Designing a minibinder against a TNase-like domain

The target is a TNase-like domain-containing protein from Gammaproteobacteria, and the sequence shown may be just one domain of it. The site lies on several β-strands, their neighbouring loops and the end of a helix. Every structure and outcome here is a computed prediction, and nothing is measured experimentally.

Target sequence: MLDGDTIEVLQDKKPVRIRLANIDAPEKKQAFGRWSTNQLKGLVAALPVTVTYTQTDRYGRIIGRVFTANGTEANRFMVQSGAAWVYDKYNSDNSLPALQRAAQEQKRGLWADSQPVPPWEWRHSK

Starting binder, 84 residues: SDDDVVLTVTIDGDKVKYKSKKKSKKLSKKKRKKVKKAAKAIAKVAKKLGIKKFTLFAPLGGSNVIYAKAKDPVLIFYLNNVLN

The two are predicted to dock like this:
């Protein structure tokens, strides 16, 4: 687990990293980074998850959608709660932009910041 | 290989069918309970995605993975996850 958009699971005693598709969470050292990580941790840590995916990245990570036992999709939850940005460049879920706008309008989570910085910009500036 | 006991779960419309392979009868009560839990969770997701058929595979060892096989997309159920 590196931040609010990546979890680590054990598959046959080997660690496997799952990158949540469609979203980009604040980095650990970025504003709201620890809070974002805690939101994902509170939803899925130490609990069974179902992962669906069609691809892996060049580093062997699964790029997927993560669901709790009751069917809550973590990817959507993170956007809806203001814990992550929709990653527009790579987004394949057309419902996410509206969830992000609602979170922005209600100043949820990271949107309470008057000048939020996208993680992809923060990574380039450090 | 084939010694990896499986529970077959088929969802066909509103029908859910469970078949246990002969070797699944040798699973501990605790492991069988975990397989049933995985089947319910995956079926819920499968319904949302329009996936009609999948097969669960429960390794006999100490693995924390119960995985499903469907045509597309791939679904995997993890008993636990590890957050750093």
């Amino acid at each position: 687990m590196l931040d609010g958009d990546t979890i680590e699971v054990l598959q046959d005693k080997k660690p496997v990293r799952i990158r949540l598709a469609n979203i980009d969470a604040p980095e650990k050292k970025q504003a709201f980074g620890r809070w974002s990580t805690n939101q994902l941790k509170g939803l899925v840590a130490a609990l069974p998850v179902t992962v669906t995916y069609t691809q892996t990245d060049r580093y062997g990570r699964i790029i997927g959608r993560v669901f709790t036992a009751n069917g809550t999709e973590a990817n959507r939850f993170m956007v809806q709660s203001g814990a992550a940005w929709v990653y527009d460049k790579y987004n394949s879920d057309n419902s996410l932009p509206a969830l992000q706008r609602a979170a922005q309008e209600q100043k949820r989570g990271l949107w309470a910041d008057s000048q939020p910085v996208p993680p992809w910009e923060w990574r380039h500036s450090k | 290989s084939d010694d990896d006991v499986v529970l077959t779960v088929t969802i066909d419309g509103d029908k859910v069918k469970y078949k246990s392979k002969k070797k699944s009868k040798k699973l501990s009560k605790k492991k069988r309970k975990k397989v049933k839990k995985a089947a319910k969770a995956i079926a819920k997701v499968a319904k949302k995605l329009g996936i009609k058929k999948f097969t669960l595979f429960a390794p006999l060892g100490g693995s924390n993975v119960i995985y499903a096989k469907a045509k597309d997309p791939v679904l995997i159920f993890y008993l636990n996850n590890v957050l750093n």

At the start, binder V74, I76 and Y78, on its fifth strand, form backbone hydrogen bonds with target Y53, V51 and V49. The binder's tail reaches target M1 and E8, and its second helix rests on target T50, T52 and F67. Each mutant is compared with the template, the best design so far. Residues belong to the binder unless marked as the target's.

What does T55D/P73G/V74T do?

Result: The mutant ranks far better and becomes the template. Position 55 has no steady target contact before or after, and G73 only grazes target Y53. Position 74 gives up its backbone bond to target Y53. L75 now makes that bond and F77 pairs with target V51, so the strand has slid by one residue. Replacing rigid proline with flexible glycine may permit this, but the comparison cannot credit any single edit.

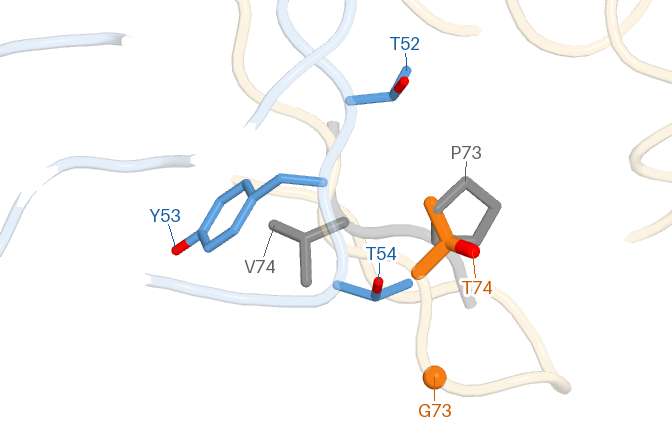
V74T and P73G beside target T52, Y53 and T54, with old side chains gray, new ones orange and target residues blue. Only one of the repeated predictions is pictured each time, with dashes for its possible hydrogen bonds; only those that persist from model to model count as bonds in the text.

How does G73E fare?

Result: Predicted affinity decreases sharply. G73 brushes target Y53, whereas glutamate finds no steady partner. The contacts explain little, but the start of the strand may need glycine's backbone freedom or tolerate charge poorly.

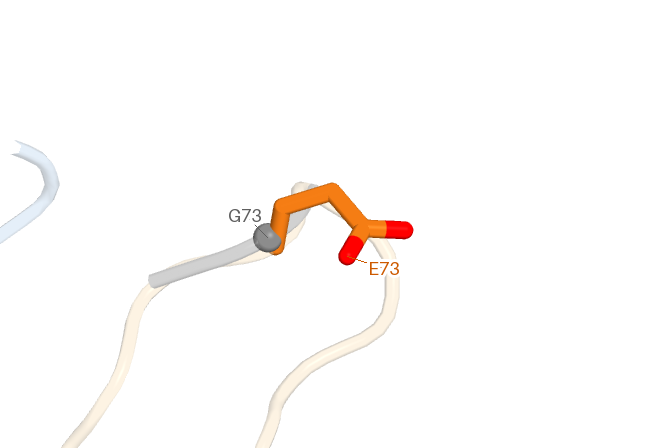
G73E, with no target residue close enough to be drawn.

What is the effect of I76F?

Result: It ranks worse. Both side chains lie against target T52, but L49 loses target F67, V65 loses target D12 and F77 loses target Q11. The larger ring may disturb the seating of a strand that suits β-branched isoleucine.

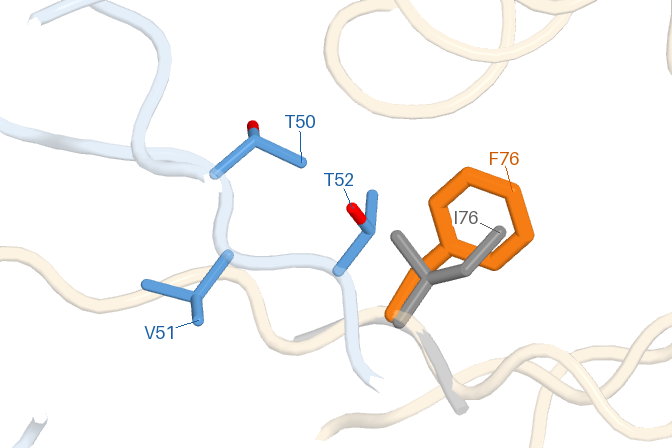
I76F beside target T50, V51 and T52.

What happens with K44L, in the second helix?

Result: The edit is predicted to be harmless, though no improvement, and the template stays. Lysine donates a hydrogen bond to the backbone of target A69, while leucine only skims target A69, N70 and G71. That bond appears dispensable.

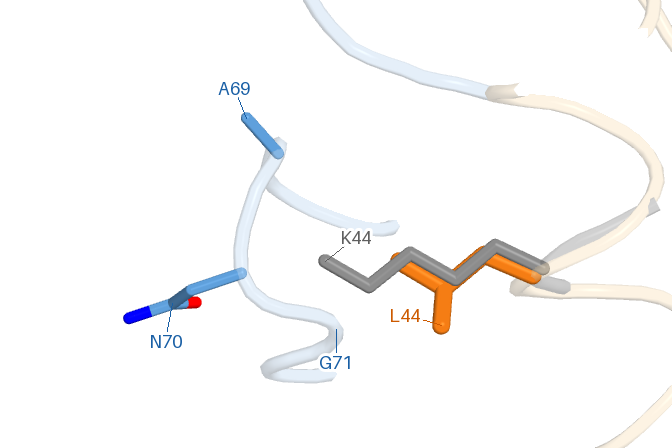
K44L beside target A69, N70 and G71.

How does Y78W/V82I/L83T compare?

Result: This is a much poorer predicted binder. W78 keeps tyrosine's contact with target P48. V82 sits in a hydrophobic pocket of target I7, V9, V44, A45 and V49, with backbone bonds to target A46 and L47. I82 loses those bonds and the contacts with target I7 and A45. T83 adds hydrogen bonds to target M1 and E8 but gives up leucine's packing on target E8 and V9. An overfilled pocket is plausible, though the edits are not separated.

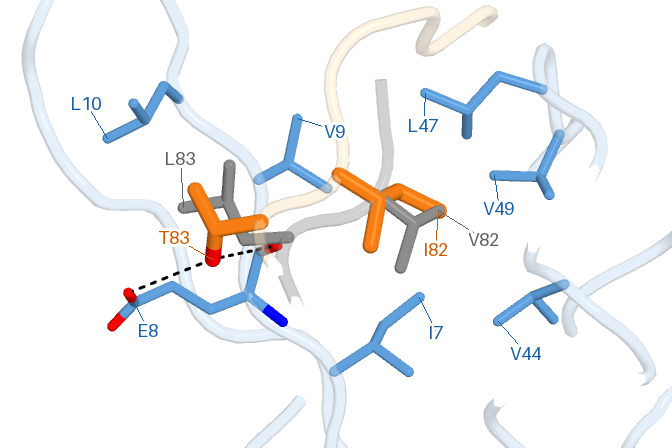
V82I and L83T among target I7, E8, V9, L10, V44, L47 and V49.

What comes of I42Y/F77D/V82L?

Result: The mutant ranks far worse, and no reliable pose emerges. In the template, I42 hardly reaches target T50, F77 lies on target Q11 and Y53, and V82 fills its pocket. Aspartate would put a charge where a ring packs, and the other edits add bulk. Any of them could be responsible.

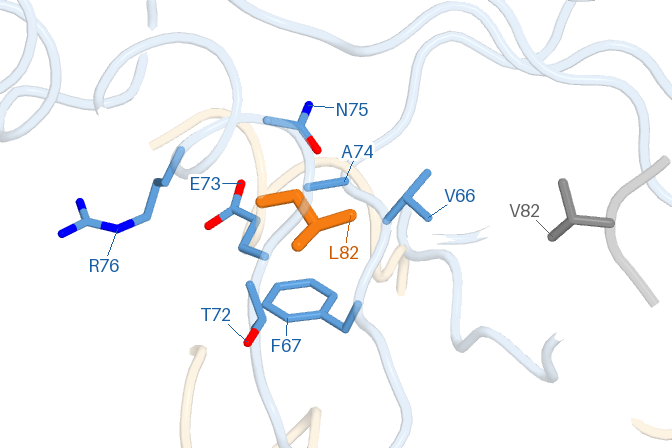
V82L laid onto the earlier design's pose, with target V66, F67 and T72 to R76 drawn.

And I42L by itself?

Result: This edit is predicted to be very harmful, again leaving the pose uncertain. The faint contact between I42 and target T50 cannot explain that. Isoleucine's shape may instead support the binder's own fold, which would also fit the outcome of the mutant carrying tyrosine here.

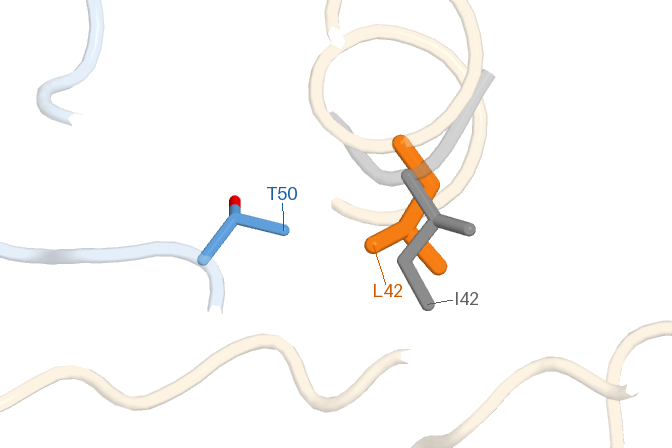
I42L near target T50.

What does L49E/Y78N/L83Y change?

Result: Predicted affinity decreases greatly. L49 packs against target T52 and F67. Glutamate keeps the latter contact and forms a salt bridge with target R65, but also approaches the like charge of target E73. N78 exchanges packing on target P48 for hydrogen bonds to target V49 and T50. Y83 still touches target L10 but no longer packs against target E8 or V9. Together, the new polar contacts seem not to repay the lost packing.

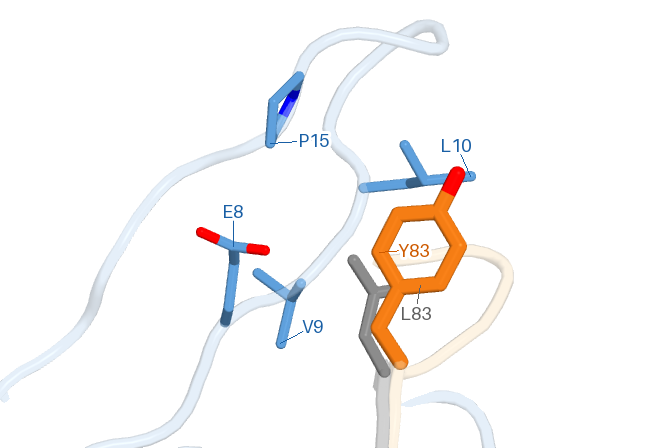
L83Y beside target E8, V9, L10 and P15.

What about T74V, which restores the starting residue?

Result: The mutant is predicted to bind much more weakly. Either residue only grazes target T52, Y53 and T54, yet the contacts of L49 with target F67, V65 with target D12 and F77 with target Q11 disappear. Threonine and valine are similar in shape, so the hydroxyl probably matters, although no direct bond to the target shows why.

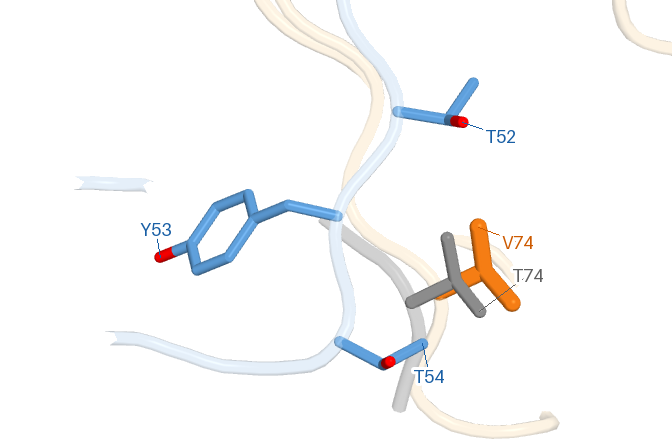
T74V beside target T52, Y53 and T54.

How does Y78L fare?

Result: It is a poorer predicted binder. Tyrosine rests on target P48, while leucine shifts to target T50. Aromatic rings stack well against proline, and losing that pairing is a likely cost.

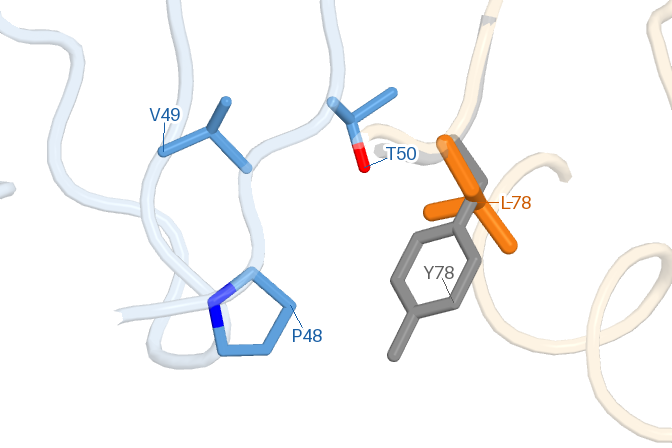
Y78L beside target P48, V49 and T50.

What is the effect of T74S/L75M/Y78V?

Result: The combination ranks worse. S74 stays at the edge of the interface, as threonine does. M75 keeps leucine's packing and backbone pairing with target Y53 and adds a bond to target T52. V78 no longer covers target P48, and V82 loses its backbone bond to target A46. The missing ring echoes Y78L, but the other edits may contribute.

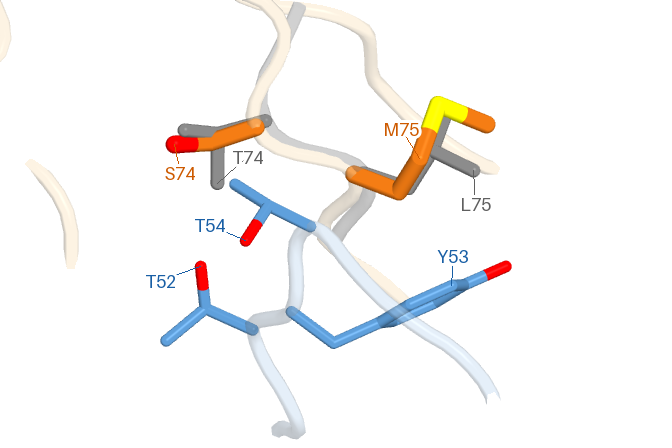
L75M and T74S beside target T52, Y53 and T54.

What happens with N81F, in the tail?

Result: A large decrease in affinity is predicted. N81 makes a backbone hydrogen bond with target L10, which phenylalanine replaces with packing on the same residue. Asparagine readily adopts turn conformations, so the ring may make the tail's path less favorable.

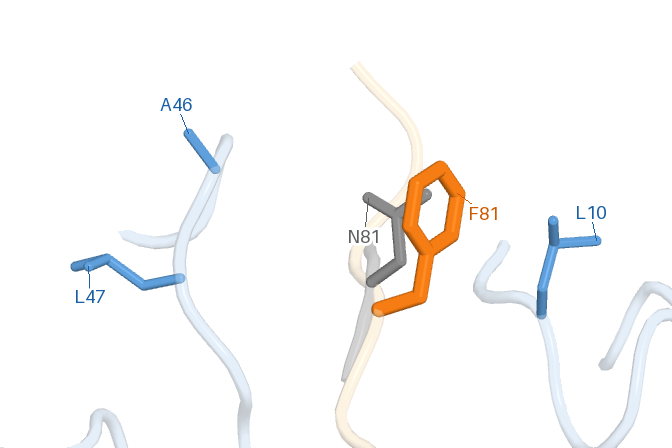
N81F beside target L10, A46 and L47.

How does the neighbouring edit N80I compare?

Result: It ranks far worse. N80 only brushes target L47 and P48. Isoleucine packs against target V9, L10 and Q11 and pairs with the backbone of target V49, while F77 and L79 both lose target Q11. The hydrophobic side chain seems to pull the strand out of alignment, so its added contacts come at its neighbours' expense.

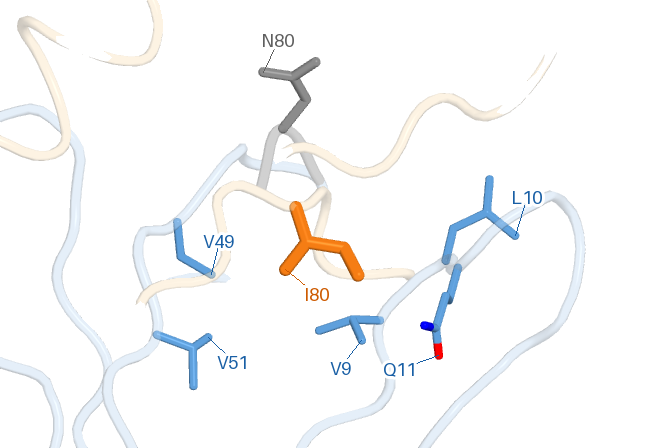
N80I with the old binder laid onto the new pose, beside target V9, L10, Q11, V49 and V51.

What does V65L do?

Result: The mutant is predicted to bind more tightly and becomes the template. In this loop, valine touches target Q11 and D12, and leucine only Q11. L49 also loses target T52 and F67, and I76 loses target T52. These losses do not explain the gain, though leucine's longer reach may fit target Q11 better.

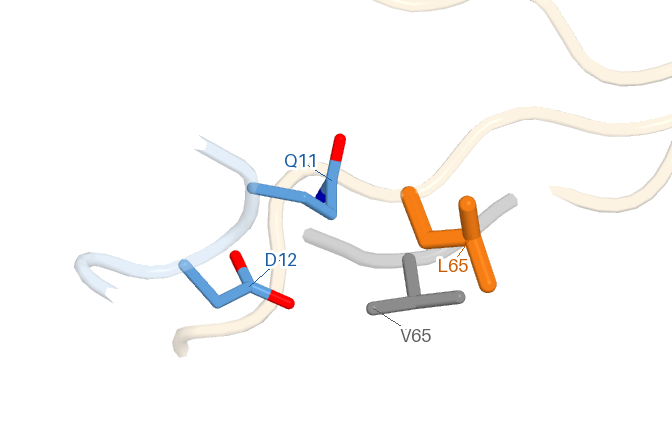
V65L beside target Q11 and D12.

What comes of L75I?

Result: Predicted affinity decreases. Both residues pack on target Y53 and pair with its backbone. L49 and I76 regain target T52, but N81 loses its bond to target L10 and V82 loses target A45. Branching nearer the backbone may shift the strand enough to unsettle the tail.

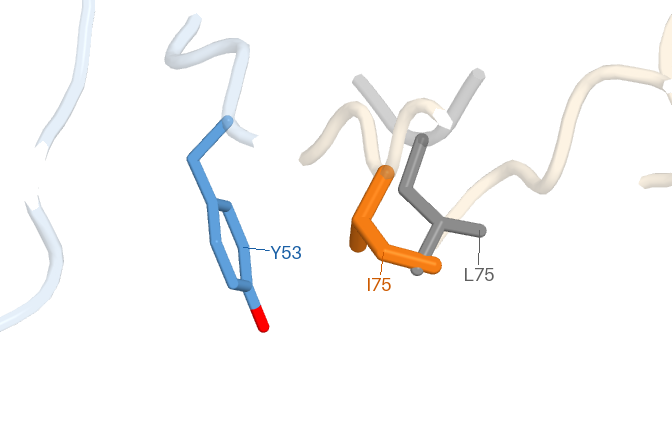
L75I beside target Y53.

How does A41V/K44R/V82A fare?

Result: It is a far poorer predicted binder. Position 41 remains marginal near target T50. R44 keeps the bond to target A69 and adds packing on target N70 and G71. A82 loses valine's pocket packing and its backbone bond to target A46, and N84 lets go of target M1. The underfilled pocket is the likeliest cause, though V82A is not tested alone.

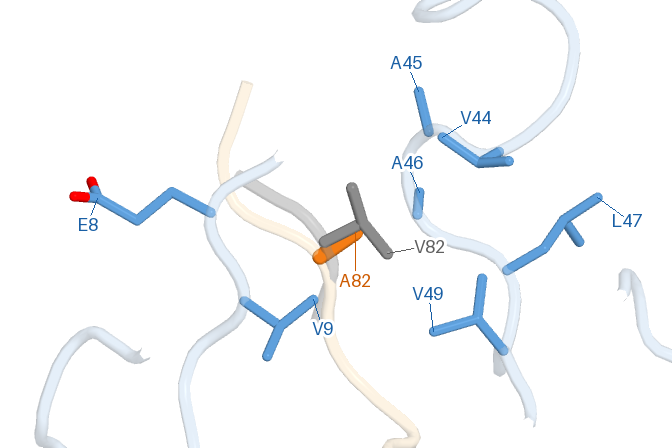
V82A among target E8, V9, V44, A45, A46, L47 and V49.

What is the effect of L79Q?

Result: The edit is predicted to be helpful and is carried into the template. Leucine packs against target V9 and V51. Glutamine loses the latter contact but keeps the former, along with the backbone pairing to target V49, and adds a hydrogen bond to the backbone of target L10. N81 gives up its own bond there, while F77 gains target I18. Glutamine probably suits this spot because its stem can pack while its amide satisfies a backbone group.

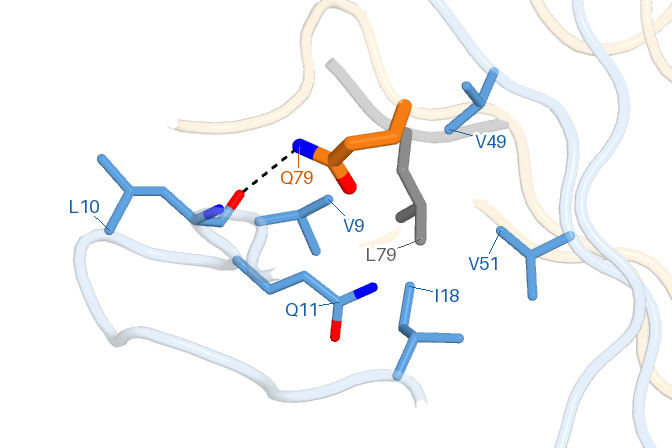
L79Q among target V9, L10, Q11, I18, V49 and V51.

What does Y78L do in this template?

Result: It ranks far worse. Leucine only skims target P48, V49 and T50, while N81 loses target A46 and V82 loses target A45. Tyrosine's hold on target P48 may therefore help seat the tail too.

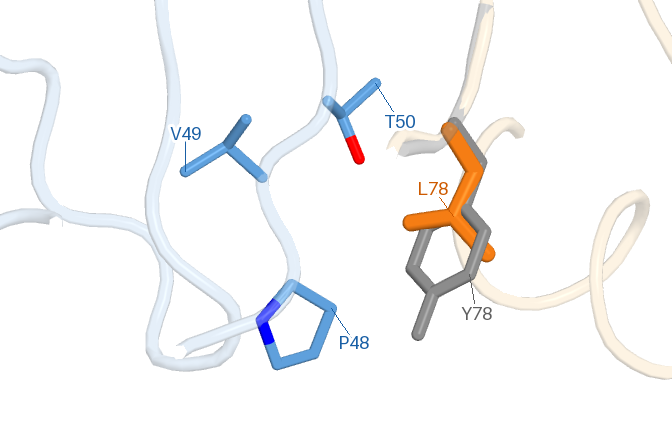
Y78L beside target P48, V49 and T50.

What happens with V45Y?

Result: The mutant is predicted to bind far more weakly, with no dependable pose. Valine fits against target T50 and F67, where the helix meets the target. Tyrosine is probably too large for that space.

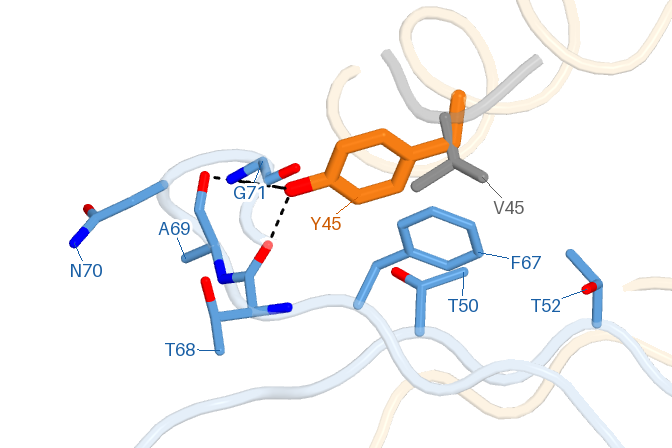
V45Y beside target T50, T52 and F67 to G71.

The best design overall carries T55D/V65L/P73G/V74T/L79Q. It ranks far better than the start, and its interface is predicted with confidence.

Final sequence: SDDDVVLTVTIDGDKVKYKSKKKSKKLSKKKRKKVKKAAKAIAKVAKKLGIKKFDLFAPLGGSNLIYAKAKDGTLIFYQNNVLN

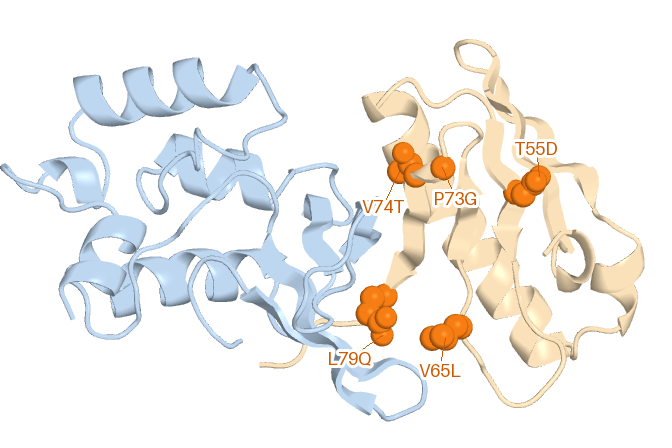
The whole final complex, with the target pale blue, the binder pale orange and side chains that differ from the start as orange spheres.

For this target, the predictions favor a paired strand in which L75, F77 and Q79 bond to the backbone of target Y53, V51 and V49. Leucine suits position 75, the ring of F77 covers target I18, V51, Y53 and I62, and glutamine at 79 reaches the backbone of target L10. Between them, I76 lies on target T52 and Y78 on target P48. Glycine at 73 and threonine at 74 are preferred to the alternatives tried singly, despite little direct contact.

In the tail, the predictions favor asparagines at 80 and 81, followed by valine at 82 in the pocket of target I7, V44, A45 and V49, and leucine at 83 along target E8 to L10. The evidence for those last two comes only from combined edits. Elsewhere, they favor leucine at 65 against target Q11, compact valine at 45 against target T50 and F67, and isoleucine at 42, while position 44 accepts lysine or leucine.

The changes to avoid are aromatic bulk at 45 or 76, large hydrophobic residues at 80 or 81, glutamate at 73 and loss of the ring at 78. Extra contacts are a poor guide when they displace the strand or tail.